Student: The target is a DUF1476 domain-containing protein from Phycisphaerae, possibly one domain of it: MSESGFERREEGFEAKFHAEGDQKFRLEMRRDKLFAQWVSGQLELSGEDAEAYAKTVIRADLQEPGDQDVIAKVQADLAAKGIEISAAELQEELDLCAEDAAAENG

The starting binder is a nanobody, numbered sequentially rather than by an antibody scheme: QVQLQESGGGLVQAGGSLRLSCVASGRLDPNSLMVWFRQAPGKERKFVAAIDNVDTDYAESVKGRFTISRDNAKNTVHLQMNSLKPEDTAVYYCHSLDLKANEGYWGKGTQVTVSS

What is the site like?

Tutor: It is helical, offering hydrophobic Phe25, Met29, Ile58 and Leu62 alongside charged Asp22, Lys33, Glu51, Lys55 and Arg59. Every structure and outcome here is computed, not measured. Mutants are compared with the parent, the best design so far.

Student: What happens with threonine in place of the binder's Asp52 and asparagine in place of Leu99?

Tutor: Predicted binding is greatly reduced, with no reliable pose. In the parent, CDR2's Asp52 forms a salt bridge with target Arg59, and CDR3's Leu99 rests against target Ile58. Losing either the charge or the hydrophobic side chain could be responsible.

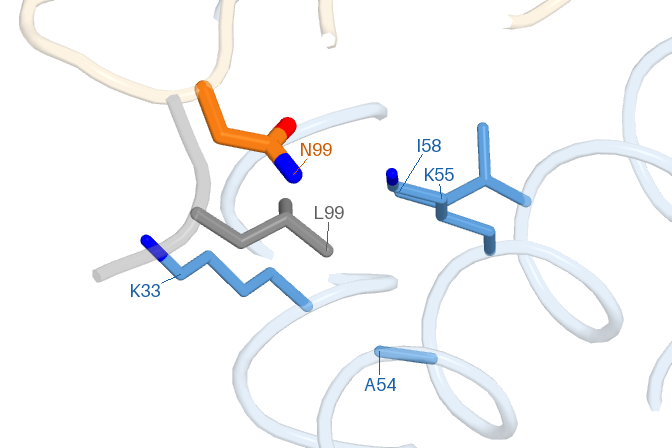
Asparagine (orange) in place of Leu99 (gray), with target Lys33, Lys55 and Ile58 in blue. In every panel, a dashed line is a polar contact in that particular model; the discussion ignores those that don't recur across predictions.

Student: And tryptophan in place of Leu33, with glutamine in place of Asp57?

Tutor: This is a far poorer predicted binder, again without a dependable pose. Tryptophan may crowd target Ile58 and Arg59, which CDR1's Leu33 touches, while glutamine cannot keep Asp57's salt bridge to Arg59.

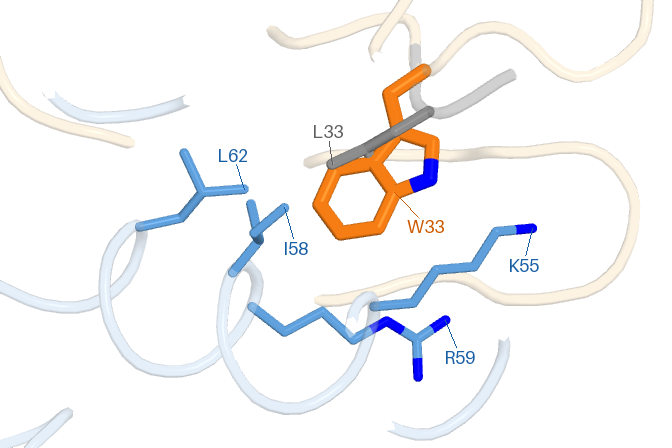
Tryptophan in place of Leu33, with target Ile58 and Arg59.

Student: Lysine in place of Ala50 and serine in place of Asn102?

Tutor: The pair is predicted to be very damaging, and no convincing complex emerges. Ala50 only grazes target Leu62, and Asn102 target Arg30 and Lys33. A long, positive lysine near target Arg59 is one plausible cause.

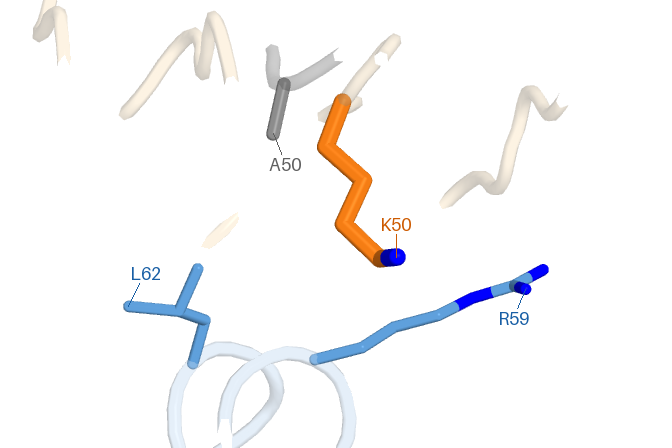
Lysine in place of Ala50, with target Arg59 and Leu62.

Student: Serine in place of Pro30 and isoleucine in place of Ser32, both in CDR1?

Tutor: Predicted binding is reduced. Neither original residue contacts the target steadily, nor does Ile32. Ser30 takes over Asn31's backbone hydrogen bond to target Lys55. The binder's Asp52 gains a salt bridge to Lys55, but its Asp55 loses one to Arg59, so the loops may be rearranging.

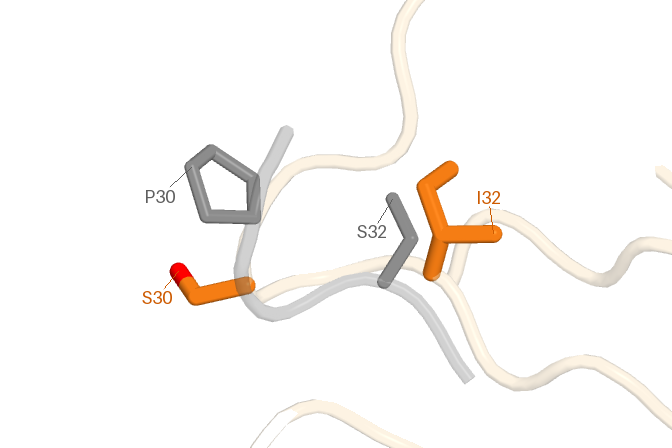
Serine in place of Pro30 and isoleucine in place of Ser32, with no target residue close enough to show.

Student: Isoleucine in place of Leu33 and threonine in place of Asp57?

Tutor: This mutant comes out ahead in the prediction and becomes the parent. Ile33 keeps target Ile58 and exchanges Arg59 for Lys55. Thr57 trades the salt bridge to Arg59 for a hydrogen bond and also touches target Gln63. The binder's Asp55 loses its bridge too, but Ala50 reaches Arg59 and Asn53 hydrogen-bonds to Lys55. Close fit may matter more than extra charge, though neither mutation earns sole credit.

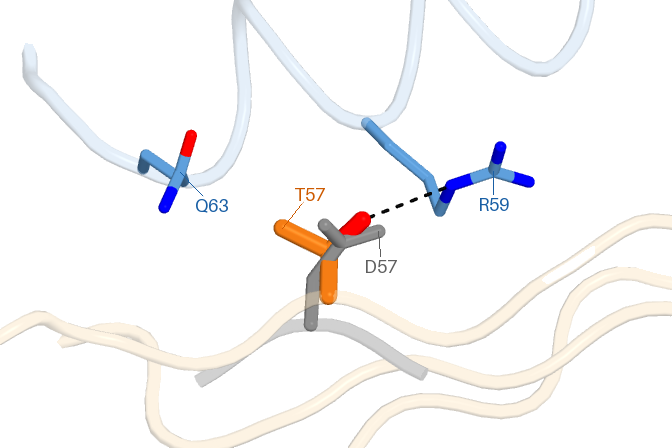
Threonine in place of Asp57, with target Arg59 and Gln63.

Student: Tryptophan in place of Asn53 and tyrosine in place of Gly104?

Tutor: They are expected to reduce affinity sharply. Tyr104 lies against target Arg26, which glycine only brushes, but Trp53 gives up the hydrogen bond to target Lys55 and finds no steady partner. The binder's Ala50 and Val54 also lose contacts, despite Asp55 regaining its bridge.

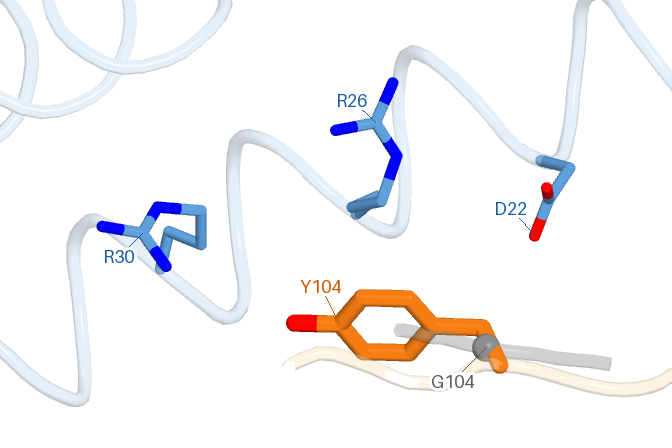
Tyrosine in place of Gly104, with target Asp22, Arg26 and Arg30.

Student: Histidine alone in place of Leu99?

Tutor: Predicted binding is much reduced. The backbone hydrogen bond to target Lys33 survives, but the side chain leaves target Ile58 for Lys55, and the pose shifts. A polar ring seems a poor substitute for leucine against a hydrophobic neighbour.

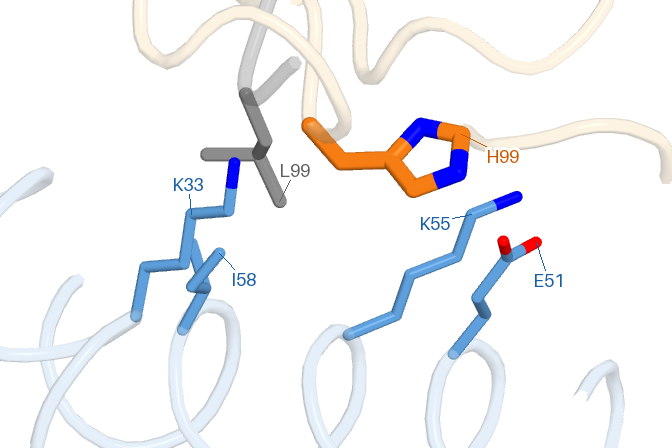
Histidine in place of Leu99, with target Lys33, Lys55 and Ile58.

Student: And tryptophan in place of Leu99?

Tutor: It is a poorer predicted binder. The ring keeps target Ile58 and adds contacts with Lys33, Glu51 and Ala54, yet the binder's Ala50 and Val54 lose theirs. Its bulk may unseat CDR2.

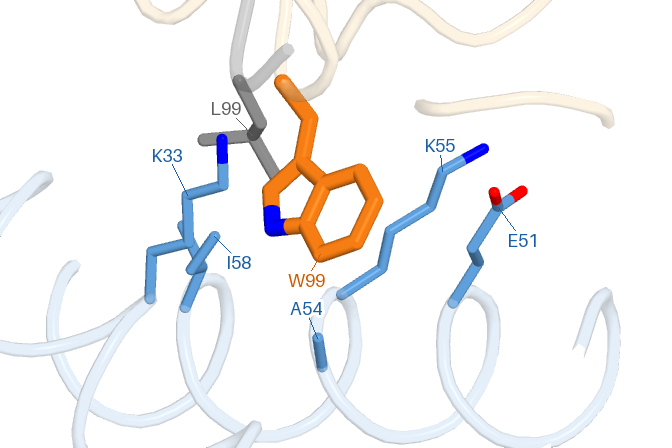
Tryptophan in place of Leu99, with target Lys33, Glu51, Ala54 and Ile58.

Student: Tyrosine in place of Asn102, in CDR3?

Tutor: That comes out behind in the prediction. Both residues touch target Arg30, but with tyrosine the binder shifts, and its Arg45, Ala50 and Val54 lose contacts. The ring may be awkward to accommodate.

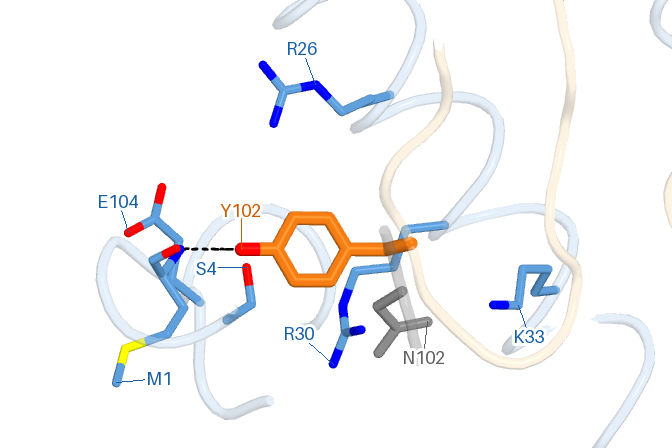
Tyrosine in place of Asn102, with target Arg26, Arg30 and Lys33.

Student: Leucine in place of Thr57 and tyrosine in place of Glu103?

Tutor: These are expected to reduce affinity. Leucine still meets target Arg59 and Gln63 but has no hydroxyl to hydrogen-bond with Arg59. That is the likelier cause, since neither Glu103 nor Tyr103 steadily touches the target.

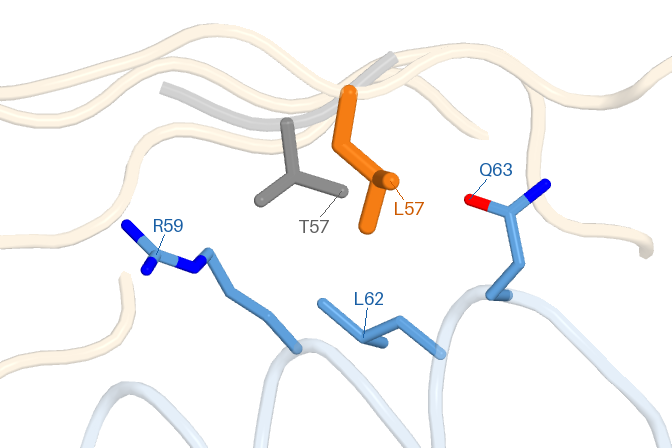
Leucine in place of Thr57, with target Arg59, Leu62 and Gln63.

Student: Leucine in place of His95 and glutamine in place of Leu99?

Tutor: The combination is predicted to be damaging. Leu95 still touches target Phe25, and Gln99 target Ile58, so the local contacts don't explain it. Elsewhere, hydrogen bonds disappear from the binder's Tyr58 to Gln63 and from its Trp106 to Asp22.

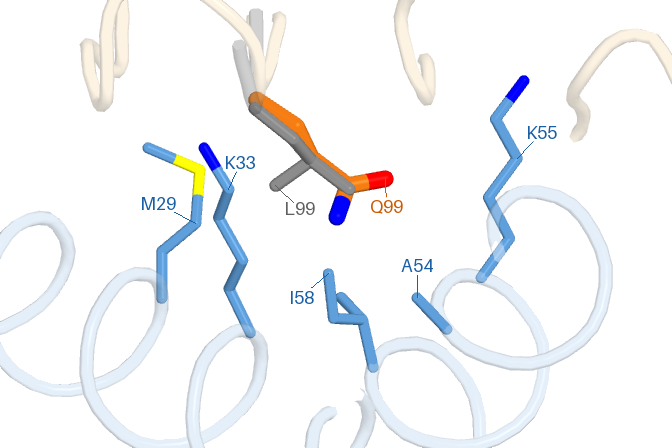
Glutamine in place of Leu99, with target Met29, Lys33 and Ile58.

Student: Aspartate in place of Ile33 and glutamate in place of Asp55?

Tutor: This falls far behind in the prediction, with no trustworthy pose. The binder's Asp55 hardly meets target Arg59, whereas Ile33 sits against target Lys55 and Ile58. Putting a charge beside Ile58 is probably the greater cost.

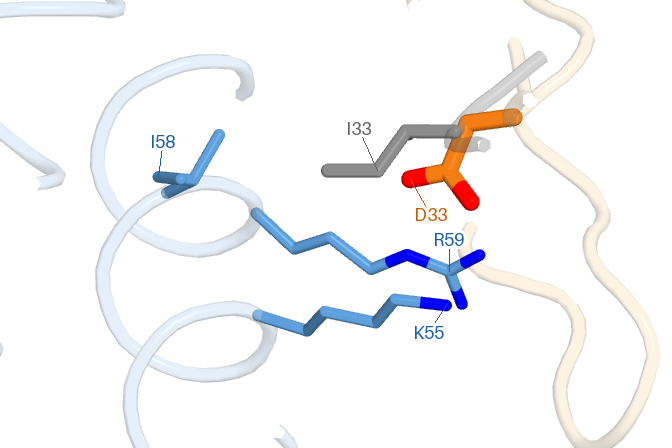
Aspartate in place of Ile33, with target Lys55, Ile58 and Arg59.

Student: Serine in place of Pro30 by itself?

Tutor: Predicted binding is improved, making this the parent. The contacts don't say why: neither residue steadily touches the target, and the binder's Arg45 loses target Phe17. The earlier setback may reflect Ile32 or the different parent.

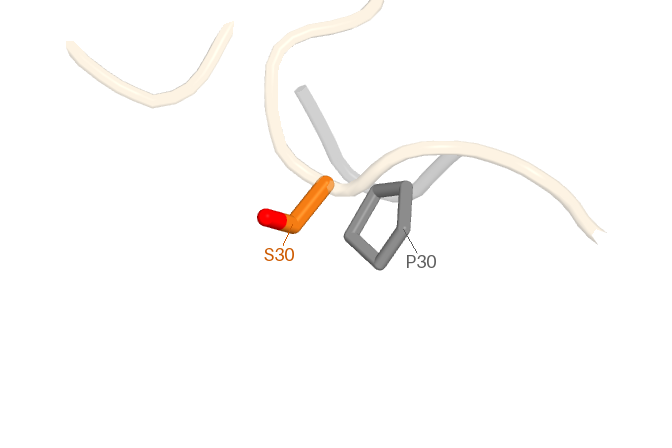
Serine in place of Pro30, with no target residue close enough to show.

Student: Aspartate in place of Asn102?

Tutor: Predicted binding is essentially unchanged, so the parent stays. A hydrogen bond to target Lys33 becomes a salt bridge, and the binder's Arg45 gains another with target Asp22. Exposed charge pairs often add little, because water competes for them.

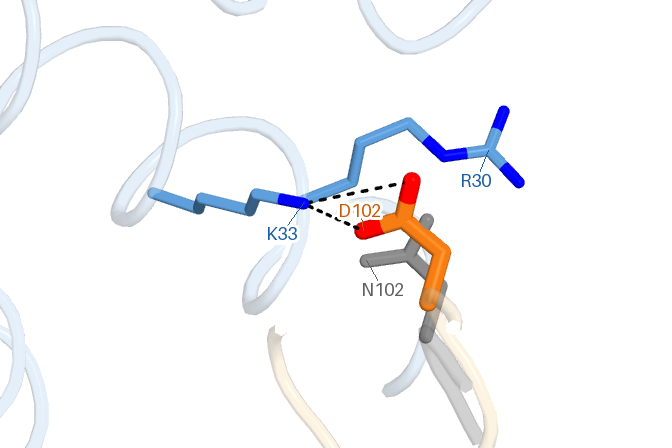
Aspartate in place of Asn102, with target Arg30 and Lys33.

Student: Aspartate in place of Asn102 again, with glycine in place of Asp55?

Tutor: Together they are expected to enhance affinity, and both enter the parent. Asp102 again pairs with target Lys33, while Gly55, like the aspartate it replaces, only skims target Arg59. Since Asp102 alone makes little difference, glycine seems to tip the balance, perhaps by easing the CDR2 turn.

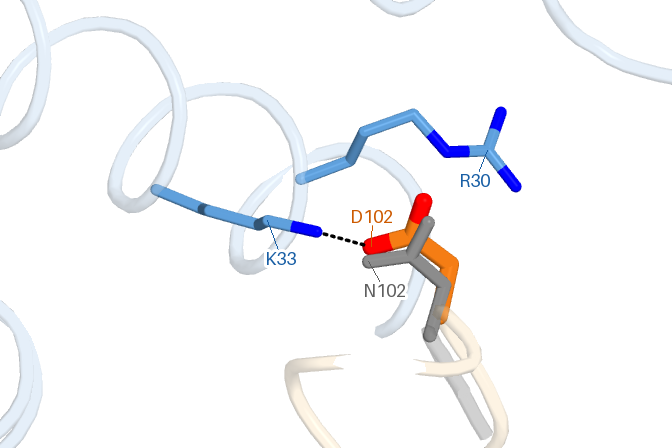
Aspartate in place of Asn102, with target Arg30 and Lys33.

Student: Tyrosine in place of Leu97 and arginine in place of Lys100?

Tutor: They are predicted to be tolerated, without displacing the parent. Tyr97 keeps target Met29, and Arg100 turns a glancing contact with target Glu51 into a salt bridge. The binder's Leu99 slips off Ile58, which may offset any gain.

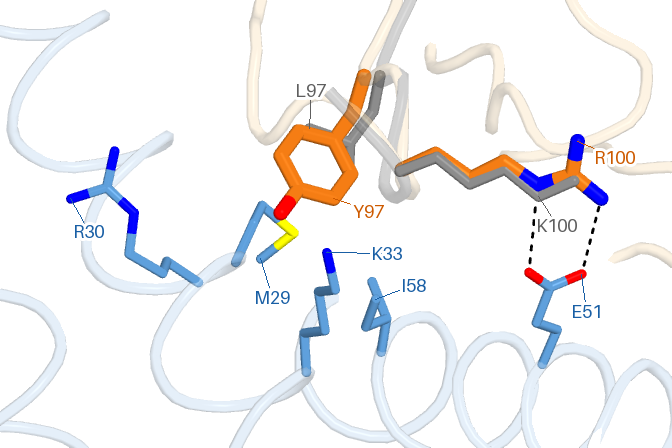
Tyrosine in place of Leu97 and arginine in place of Lys100, with target Met29 and Glu51.

Student: Serine in place of Thr56 and valine in place of Thr57?

Tutor: This is a poorer predicted binder. Position 56 remains marginal. Valine resembles threonine in shape and keeps target Arg59 and Gln63, but loses the hydrogen bond. As with leucine, that suggests the hydroxyl matters, though both come with a second mutation.

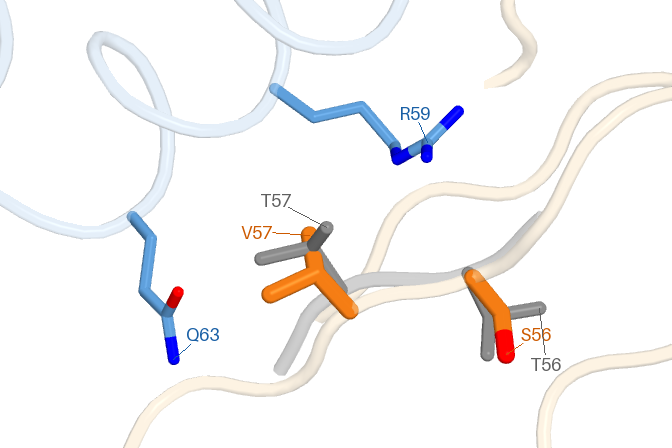
Serine in place of Thr56 and valine in place of Thr57, with target Arg59 and Gln63.

Student: Serine in place of Asn31 and valine in place of Leu99?

Tutor: They come out about level in the prediction, and the parent stands. Ser31 gains a backbone hydrogen bond to target Lys55. Val99 retains target Ile58 and the backbone bond to target Lys33, suggesting that a smaller aliphatic side chain can serve.

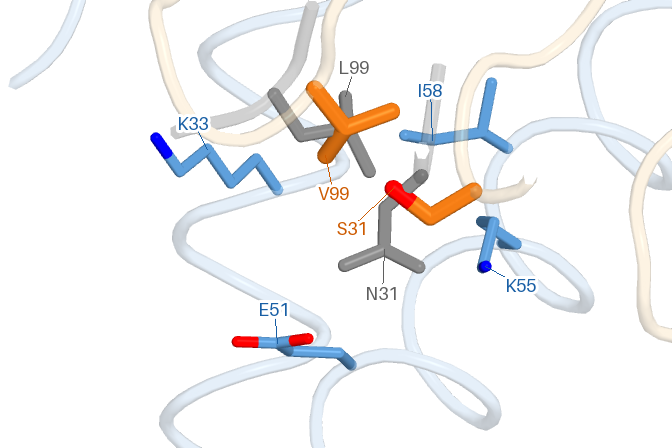
Serine in place of Asn31 and valine in place of Leu99, with target Lys33, Lys55 and Ile58.

Student: Threonine in place of Gly55 and isoleucine in place of Thr56?

Tutor: Predicted binding is heavily reduced. Thr55 gains a hydrogen bond to target Arg59, but Thr57 loses its own, Ile56 drifts out of contact, and the binder's Ala50 and Val54 disengage. Two branched side chains may distort the turn.

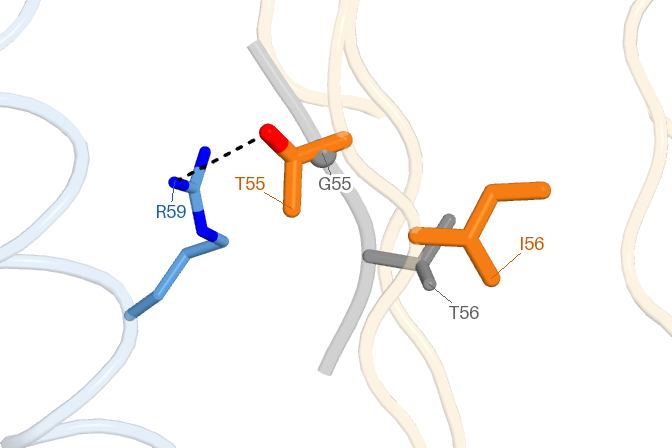
Threonine in place of Gly55 and isoleucine in place of Thr56, with target Arg59.

Student: Which design is best overall?

Tutor: The one carrying Ser30, Ile33, Gly55, Thr57 and Asp102, a far better predicted binder than the start, with a confidently modelled interface: QVQLQESGGGLVQAGGSLRLSCVASGRLDSNSIMVWFRQAPGKERKFVAAIDNVGTTYAESVKGRFTISRDNAKNTVHLQMNSLKPEDTAVYYCHSLDLKADEGYWGKGTQVTVSS

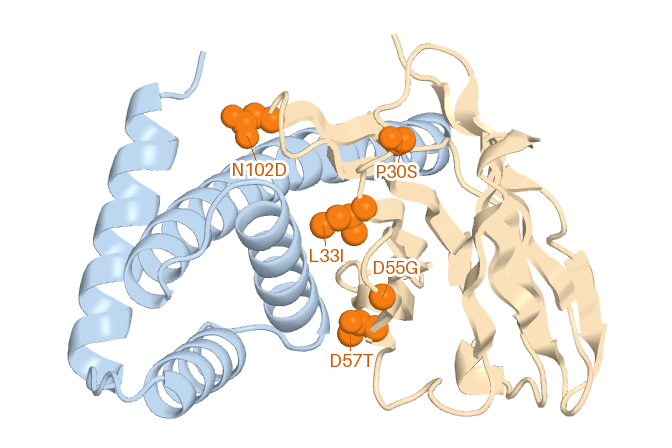
The final complex, target pale blue and binder pale orange, with side chains that differ from the start as orange spheres.

Student: So what does this target want?

Tutor: The predictions favor moderately sized aliphatic side chains against target Ile58: isoleucine at binder position 33, and leucine or perhaps valine at 99. Around target Arg59 they favor small Ala50, acidic Asp52 and the hydroxyl of Thr57, with Asn53 hydrogen-bonding to target Lys55. Gly55 and Ser30 appear to help indirectly, while Asp102 suits target Lys33 but adds little alone.

The binder's Phe37, His95 and Trp106 cover target Phe25, its Val35 and Phe47 cover Leu62, and its Leu97 meets Met29, though most of these are never varied.

The predictions argue against rings at binder positions 99 and 102 and, less certainly, against bulk or charge at 33 and 50, tryptophan at 53, and branching at both 55 and 56. An added contact is no sure gain, especially when CDR2 loses its hold around target Arg59.